User: The target is an Ldh family oxidoreductase from Klebsiella pneumoniae, possibly a single domain of it, and the binder is a nanobody.

Target sequence: MKVSRETLHQLIANKLNAAGLTHNHADIIADVLVYADARGIHSHGAVRAEYYAERISKGGTNRHPTFSFEKTGPCSGILHADNAAGQVAAKMGMEHAIEIARQNGIAVVGIRRMGHSGAISYFTQQAARAGLIGLSLCQSD

Starting nanobody: QVQLQESGGGLVQPGGSLRLSCAASGTILSRHTVGWYRQAPGKERELVASIDRKDRTDYAESVEGRFTISRDNVKNTLYLQMNSLKPEDTAMYYCRDDFYGSWGQGTQVTVSS

A model of the two together, with the target as the first chain:
Amino acid sequence: MKVSRETLHQLIANKLNAAGLTHNHADIIADVLVYADARGIHSHGAVRAEYYAERISKGGTNRHPTFSFEKTGPCSGILHADNAAGQVAAKMGMEHAIEIARQNGIAVVGIRRMGHSGAISYFTQQAARAGLIGLSLCQSD
Amino acid sequence: QVQLQESGGGLVQPGGSLRLSCAASGTILSRHTVGWYRQAPGKERELVASIDRKDRTDYAESVEGRFTISRDNVKNTLYLQMNSLKPEDTAMYYCRDDFYGSWGQGTQVTVSS
Repeated sequence: MKVSRETLHQLIANKLNAAGLTHNHADIIADVLVYADARGIHSHGAVRAEYYAERISKGGTNRHPTFSFEKTGPCSGILHADNAAGQVAAKMGMEHAIEIARQNGIAVVGIRRMGHSGAISYFTQQAARAGLIGLSLCQSD
Repeated sequence: QVQLQESGGGLVQPGGSLRLSCAASGTILSRHTVGWYRQAPGKERELVASIDRKDRTDYAESVEGRFTISRDNVKNTLYLQMNSLKPEDTAMYYCRDDFYGSWGQGTQVTVSS
């Protein structure tokens, strides 16, 4: 079945919001999943929406995380993600890194207590759109 | 430096209303998800209401229909209109910018007869 990217995004976001996420967090996850499908990385695309919705419903993902950012040096910090959806944590972590890099030329941001981030290239493209070179690394279990 | 200043708390009888305000500096509230949290004695802080940069709102089930979050982008101020207050709403209320993770000092709301 073929649907527009906008329709697919809305379907995914609605499903995640119904599972308990805020509108903003649901949109971020939907963005990453649609991005993966648009790039042909279908193992990380919309097929994952049911998996994430189930995790949220069962309490495996914090629906209302309280993020905190701990600056550990002039060019470094740690985002404490409070068991947030990994896509949300990764996007926010990269936003912090971009802000620090604009002031200091380089940034390293670690993220603790995050879920699976999905297609990592989404987040390095986030840096590229800001005129920076991005590198994203994660350890999967 | 992000600074958040809550005001508008106080003592009110059950069924009453209060309007909380949060004046912000060092951040532009319209660019982030911002929200109100509360902490009752002996409990963890919990989200009460949030508003995102597209003006979409999310409410805790316990307050939906009674509380309204809003934002004045000109004054860079976040509001919480609290109607039909119950003793269970007694808590310290905090304003928070989700991106910077900053907390204000809080404003006490006490609902008792």

Where is the binding site?

Model: It spans helices and loops around target residues N17 to D27, a mostly loop segment from H64 to S68, and a helical face bearing M92, E95, H96 and E99. Numbering runs sequentially along each chain, not by an antibody scheme. All structures and binding outcomes here are computed, and none is measured.

User: With the starting nanobody as the parent sequence, what does R56->V do?

Model: Predicted binding is greatly reduced. In CDR2, R56 lies against target H23 and forms a salt bridge with target D27. Valine has neither the reach nor the charge for that pairing, which probably explains the loss, though the variant cannot be placed reliably on the target.

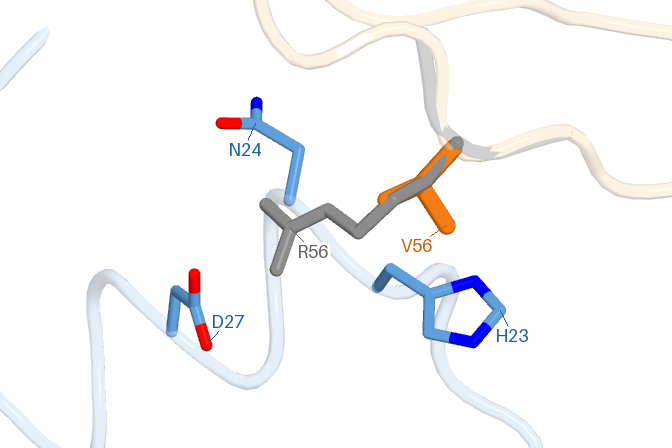
R56->V is overlaid on the parent pose, with the old side chain gray, the new one orange, and target H23, N24 and D27 blue. The close-ups each come from a single predicted structure, whose polar contacts are dashed; only those that persist from model to model count as bonds in the text.

User: What about S50->K?

Model: This variant is a much poorer predicted binder. S50 in CDR2 only grazes target T22, and the lysine variant has no dependable binding geometry. A long, charged side chain may not fit here.

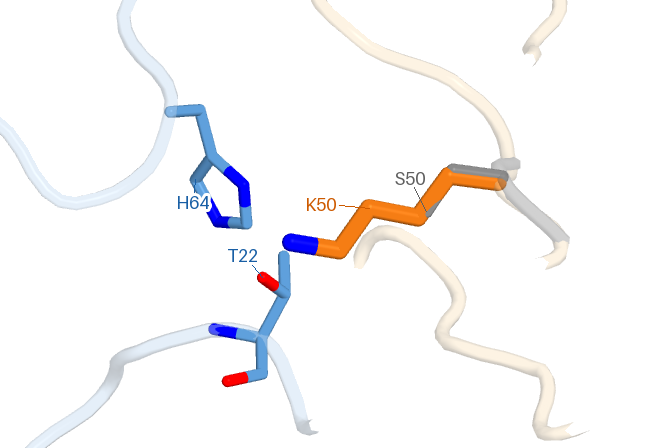
S50->K is overlaid on the parent pose near target T22 and H64.

User: How does D58->N fare?

Model: Predicted binding is sharply reduced. D58 in CDR2 rests against target T22 and H23, hydrogen bonding to both the backbone and side chain of that histidine. Asparagine is similar in size but swaps an acceptor oxygen for a donor group and drops the charge. That may disrupt these bonds, although the variant's pose is too uncertain to tell.

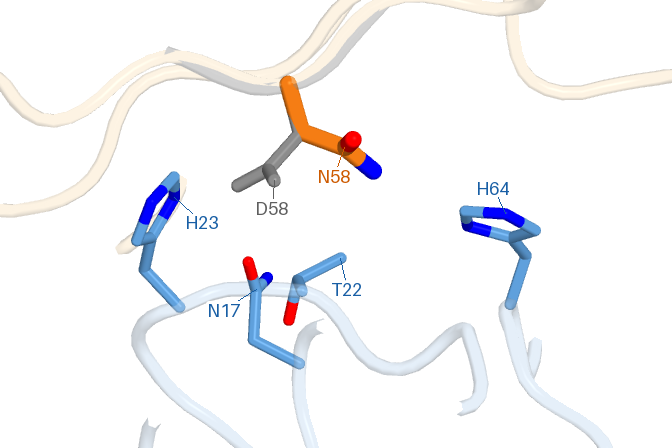
D58->N is overlaid on the parent pose beside target N17, T22, H23 and H64.

User: And D58->L?

Model: It gives a far poorer predicted binder, with no trustworthy pose. Leucine's nonpolar side chain cannot reproduce either hydrogen bond to target H23, which suggests that packing alone is insufficient.

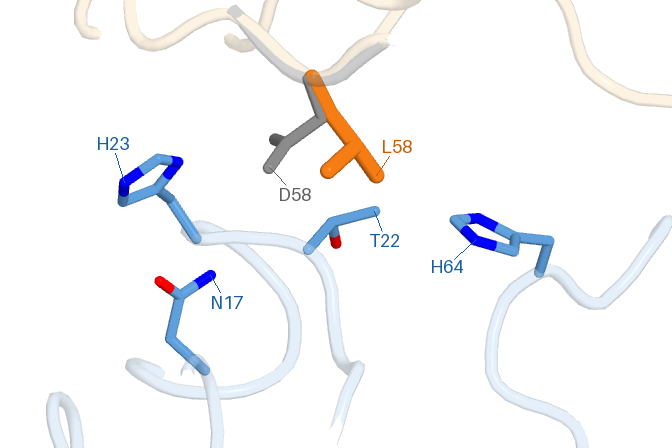
D58->L is overlaid on the parent pose beside target N17, T22, H23 and H64.

User: What happens with R56->N?

Model: Predicted binding is greatly reduced, and the variant's placement is uncertain. Asparagine is polar but short and neutral, so polarity alone seems unable to replace arginine's salt bridge to target D27.

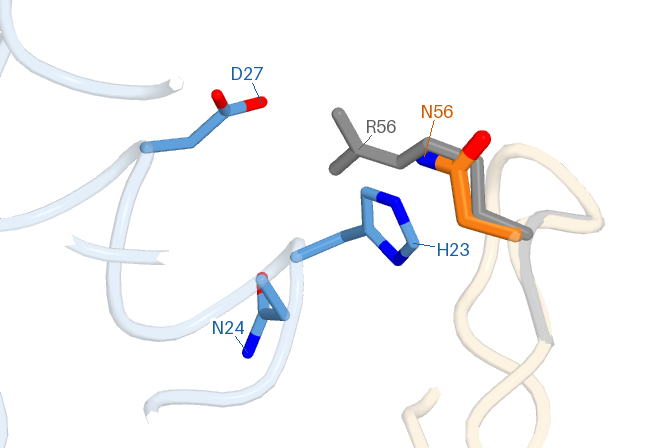
R56->N is overlaid on the parent pose near target H23, N24 and D27.

User: What does D98->T do in CDR3?

Model: The variant is a much poorer predicted binder. D98 makes only glancing contact with target H25, P65, F67 and M92, and the threonine variant lacks a reliable pose. These light contacts do not explain so large a loss.

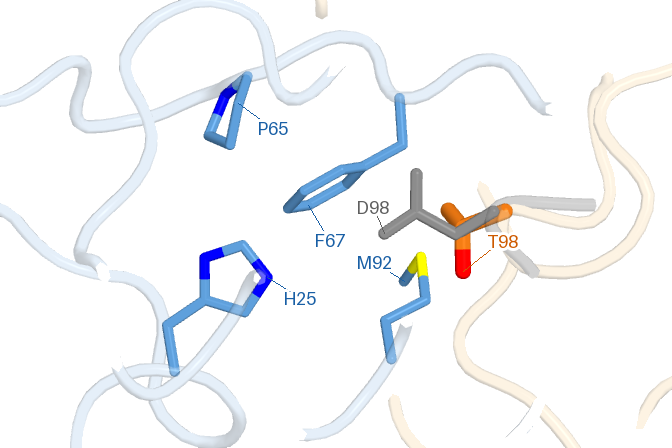
D98->T is shown with target H25, P65, F67 and M92.

User: And G101->K?

Model: Predicted binding is strongly reduced. G101 in CDR3 just brushes target F67, while the lysine's contacts cannot be assigned with confidence. The loop may need glycine's small size or backbone flexibility.

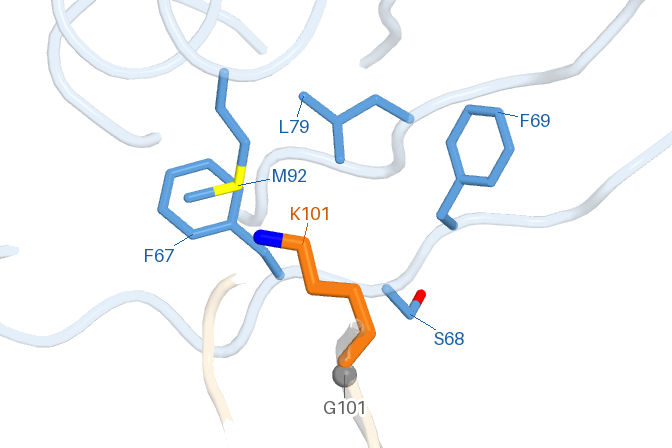
G101->K is overlaid on the parent pose near target F67, S68 and F69.

User: How about R56->Y?

Model: This is a poorer predicted binder, though the drop is smaller than with valine or asparagine. Tyrosine might retain some packing against target H23, but no reliable pose confirms that, and it cannot form the salt bridge to target D27.

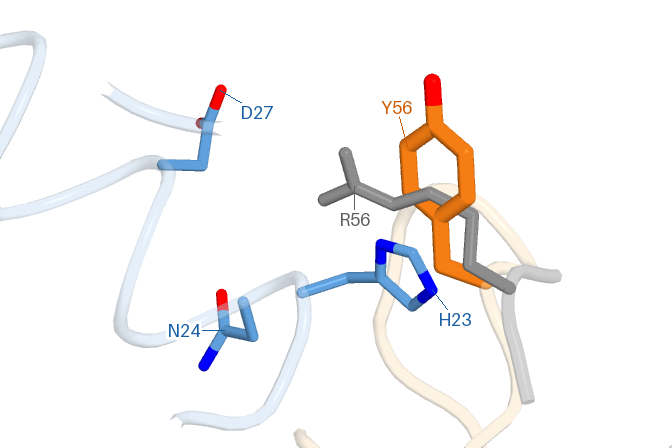
R56->Y is shown with target H23, N24 and D27.

User: What does R96->Y do?

Model: Predicted binding is improved, and this variant becomes the parent sequence. Like arginine, the CDR3 tyrosine lies against target T66 and hydrogen bonds to the backbone of target F67. Binder framework residue Y37 now also meets T66, while binder F99 loses its packing with target M92. A neutral ring may let the nanobody settle more snugly against this target loop.

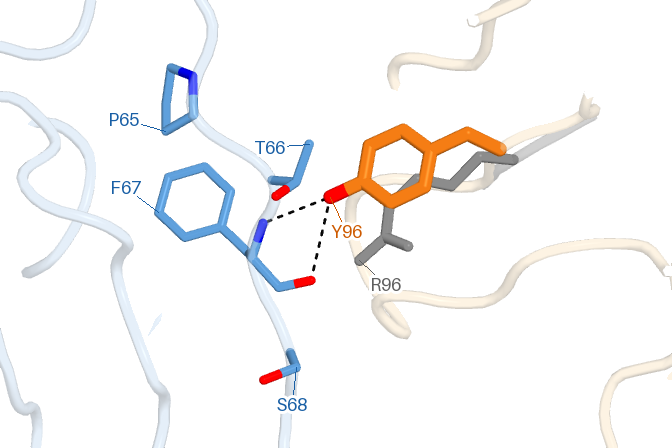
R96->Y is shown with target P65, T66, F67 and S68.

User: On that parent sequence, what about Y100->R?

Model: The result is a better predicted binder, so the mutation is carried forward. Y100 in CDR3 hydrogen bonds to target E99. Arginine forms a salt bridge there, packs against target H96 and E99, and hydrogen bonds to H96 through its backbone. Its positive charge plausibly suits this acidic helix face.

Other contacts shift too. Binder T33 gains packing with target N24, binder D58 bonds to target N17, and binder D52 approaches the like-charged target D27. Binder K54 loses its salt bridge to D27, and binder Y96 loses its packing and hydrogen bond with the target loop.

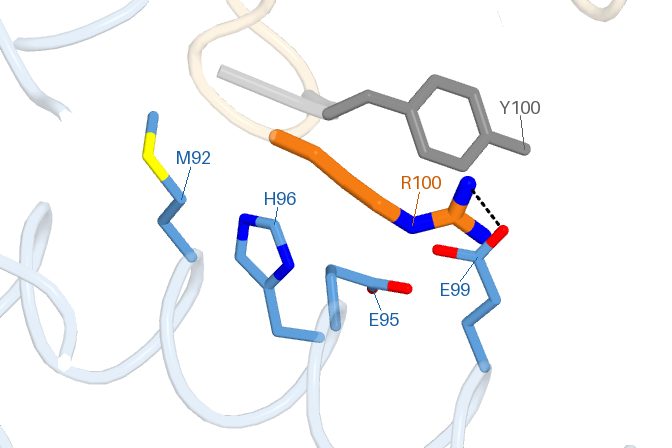
Y100->R is shown near target M92, E95, H96 and E99, with the old binder overlaid on the new pose.

User: What does R100->K do?

Model: Predicted binding is reduced, so arginine stays. Lysine keeps the salt bridge to target E99 but loses the packing and the backbone bond to target H96. Among other shifts, binder Y96 recovers its loop contacts and binder F99 bonds to H96, while binder T33 and D98 lose contacts with target N24. Charge alone seems insufficient in this parent sequence.

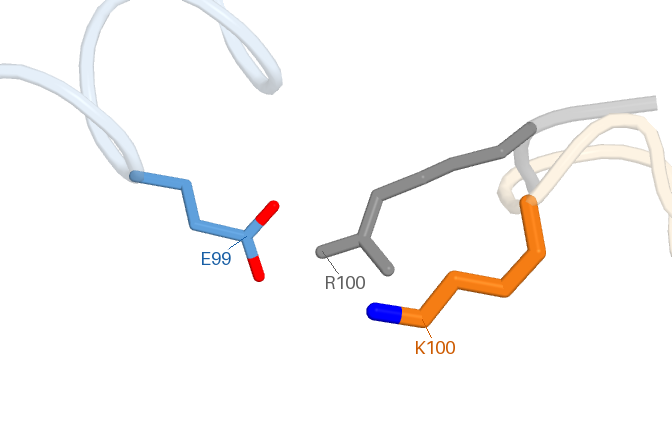
R100->K is shown beside target E99, with the old binder overlaid on the new pose.

User: And D98->E?

Model: This variant is a better predicted binder and becomes the parent sequence. Before the mutation, D98 hydrogen bonds to target N24 and H25. Glutamate keeps the H25 bond, gives up the one to N24, and packs against target F67 and M92. Its extra methylene probably lets it reach this nonpolar patch while keeping a polar anchor.

Binder K54 also regains its salt bridge to target D27, binder D52 trades its proximity to D27 for packing with target N24, and binder Y96 meets target T66 again. Binder T33 loses its packing with N24, and binder Y37 loses a bond to the backbone of target P65.

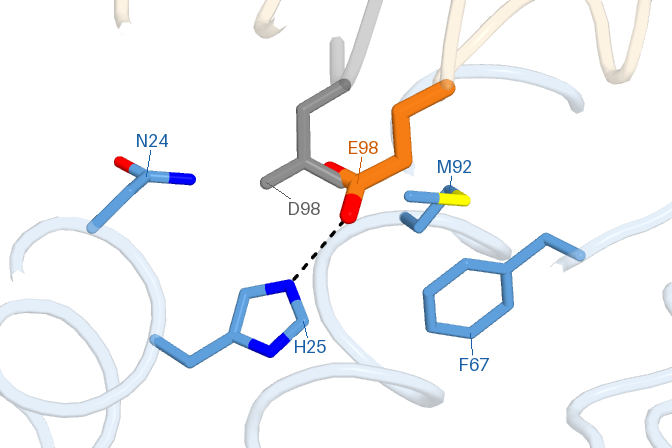
D98->E is shown with target N24, H25, F67 and M92.

User: How does G101->N fare?

Model: Predicted binding is greatly reduced. Glycine only skims target F67 and S68, whereas asparagine packs against both and hydrogen bonds to target H96 and the backbone of target F69. Binder T33 and Y37 gain hydrogen bonds too, while binder D52 and F99 lose packing with target N24 and M92, respectively. The contacts do not account for the large loss. As with lysine, a side chain here may crowd or strain the loop.

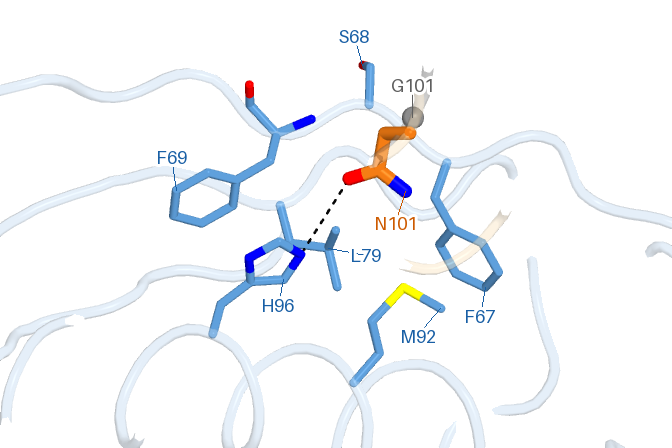
G101->N is shown with target F67, S68, F69 and H96.

User: What about S50->N?

Model: Predicted binding is essentially unchanged, and the parent sequence keeps serine. Both residues make only slight contact with target T22. Given the earlier lysine result, this position may tolerate a modest neutral side chain but not a long, charged one.

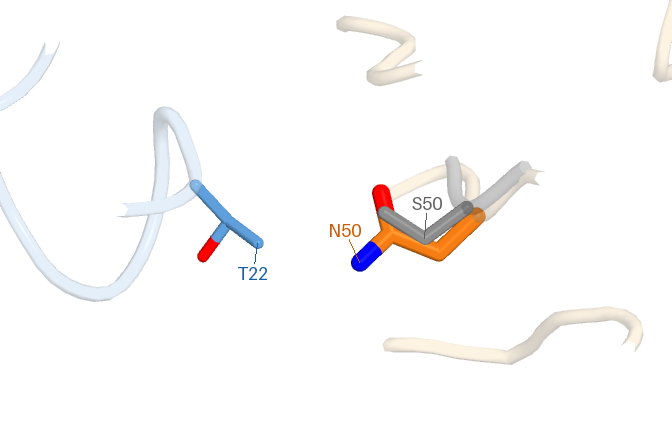
S50->N is shown beside target T22.

User: What happens with D58->Y?

Model: It makes a poorer predicted binder. Tyrosine lies against target T22 and H64 but gives up the packing and hydrogen bonds with target H23, and binder K54 loses its salt bridge to target D27. Together with the asparagine and leucine variants, this suggests that H23 is best matched by a carboxylate.

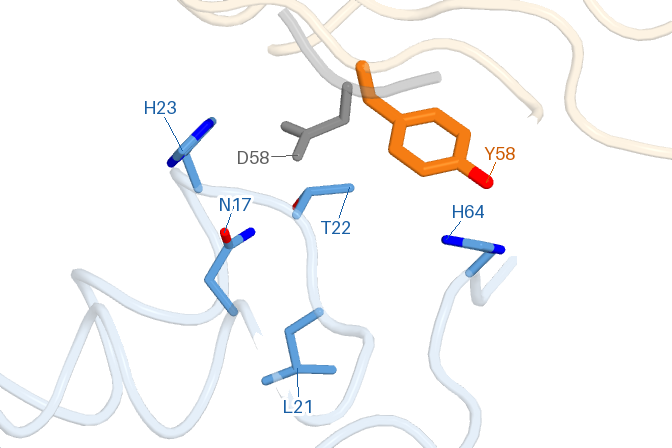
D58->Y is shown with target T22, H23 and H64.

User: And D52->P?

Model: The variant is about as good a predicted binder as the parent sequence, and is not carried forward. Proline in CDR2 packs against target N24, as aspartate does. Binder D55 now meets N24 and nears the like-charged target D27, while the salt bridge from binder K54 to D27 disappears. Neither that bridge nor aspartate at binder position 52 appears essential.

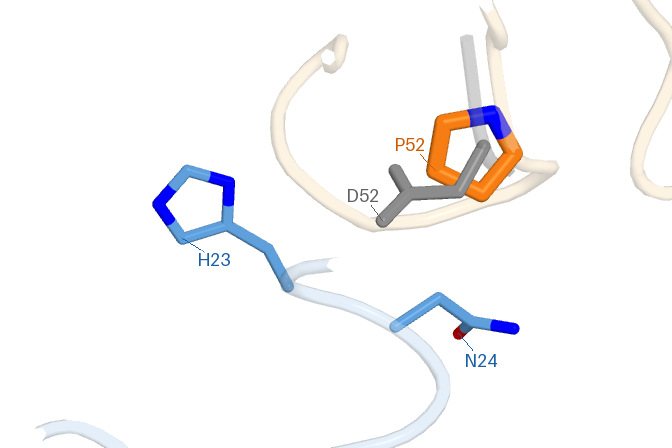
D52->P is shown with target H23 and N24.

User: What does R100->K do now that the parent sequence carries E98?

Model: Predicted binding is roughly unchanged, and arginine is retained. R100 forms a salt bridge with target E99, which lysine hardly reaches. Arginine no longer has its earlier packing and backbone bond with target H96, so there may be less to lose this time. The salt bridge alone seems to contribute little here.

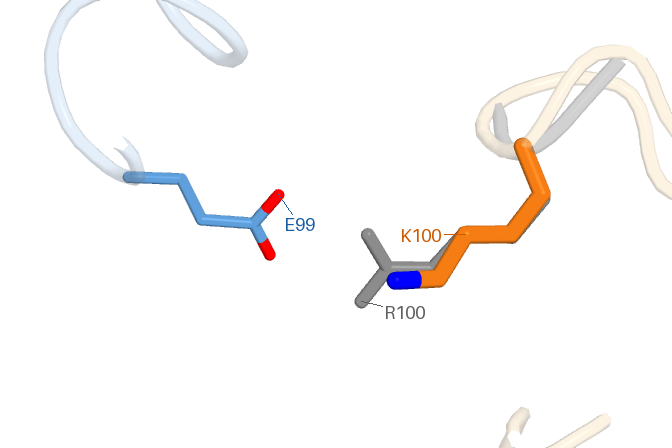
R100->K is shown beside target E99.

User: Which design is best overall?

Model: The variant R96->Y + D98->E + Y100->R, which is a far better predicted binder than the starting nanobody and has a confidently modelled interface.

Final sequence: QVQLQESGGGLVQPGGSLRLSCAASGTILSRHTVGWYRQAPGKERELVASIDRKDRTDYAESVEGRFTISRDNVKNTLYLQMNSLKPEDTAMYYCYDEFRGSWGQGTQVTVSS

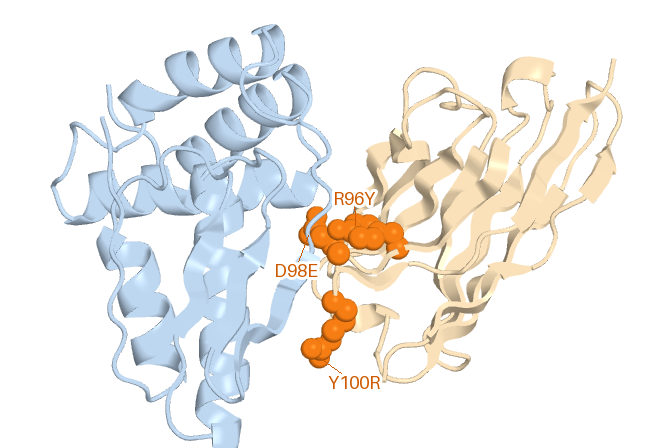
The final complex has the target in pale blue and the binder in pale orange, with the mutated side chains as orange spheres.

User: What does this target want from a binder?

Model: In CDR2, the predictions favor aspartate at 58 to hydrogen bond with target H23, and arginine at 56 to lie along H23 and pair with target D27. In CDR3, they favor tyrosine at 96 against target T66 and F67, and glutamate at 98 to link target H25 with F67 and M92. Arginine is favored at 100, facing target E99, though lysine does about as well once binder E98 is present. Binder F99 covers the helix around target H96, and framework residues Y37, L47 and W103 contact target H64 or T66, but no mutation tests them.

The predictions argue against neutral replacements at binder positions 56 and 58, lysine at 50 and threonine at 98. They also favor keeping glycine at 101, even when a larger residue appears to add contacts.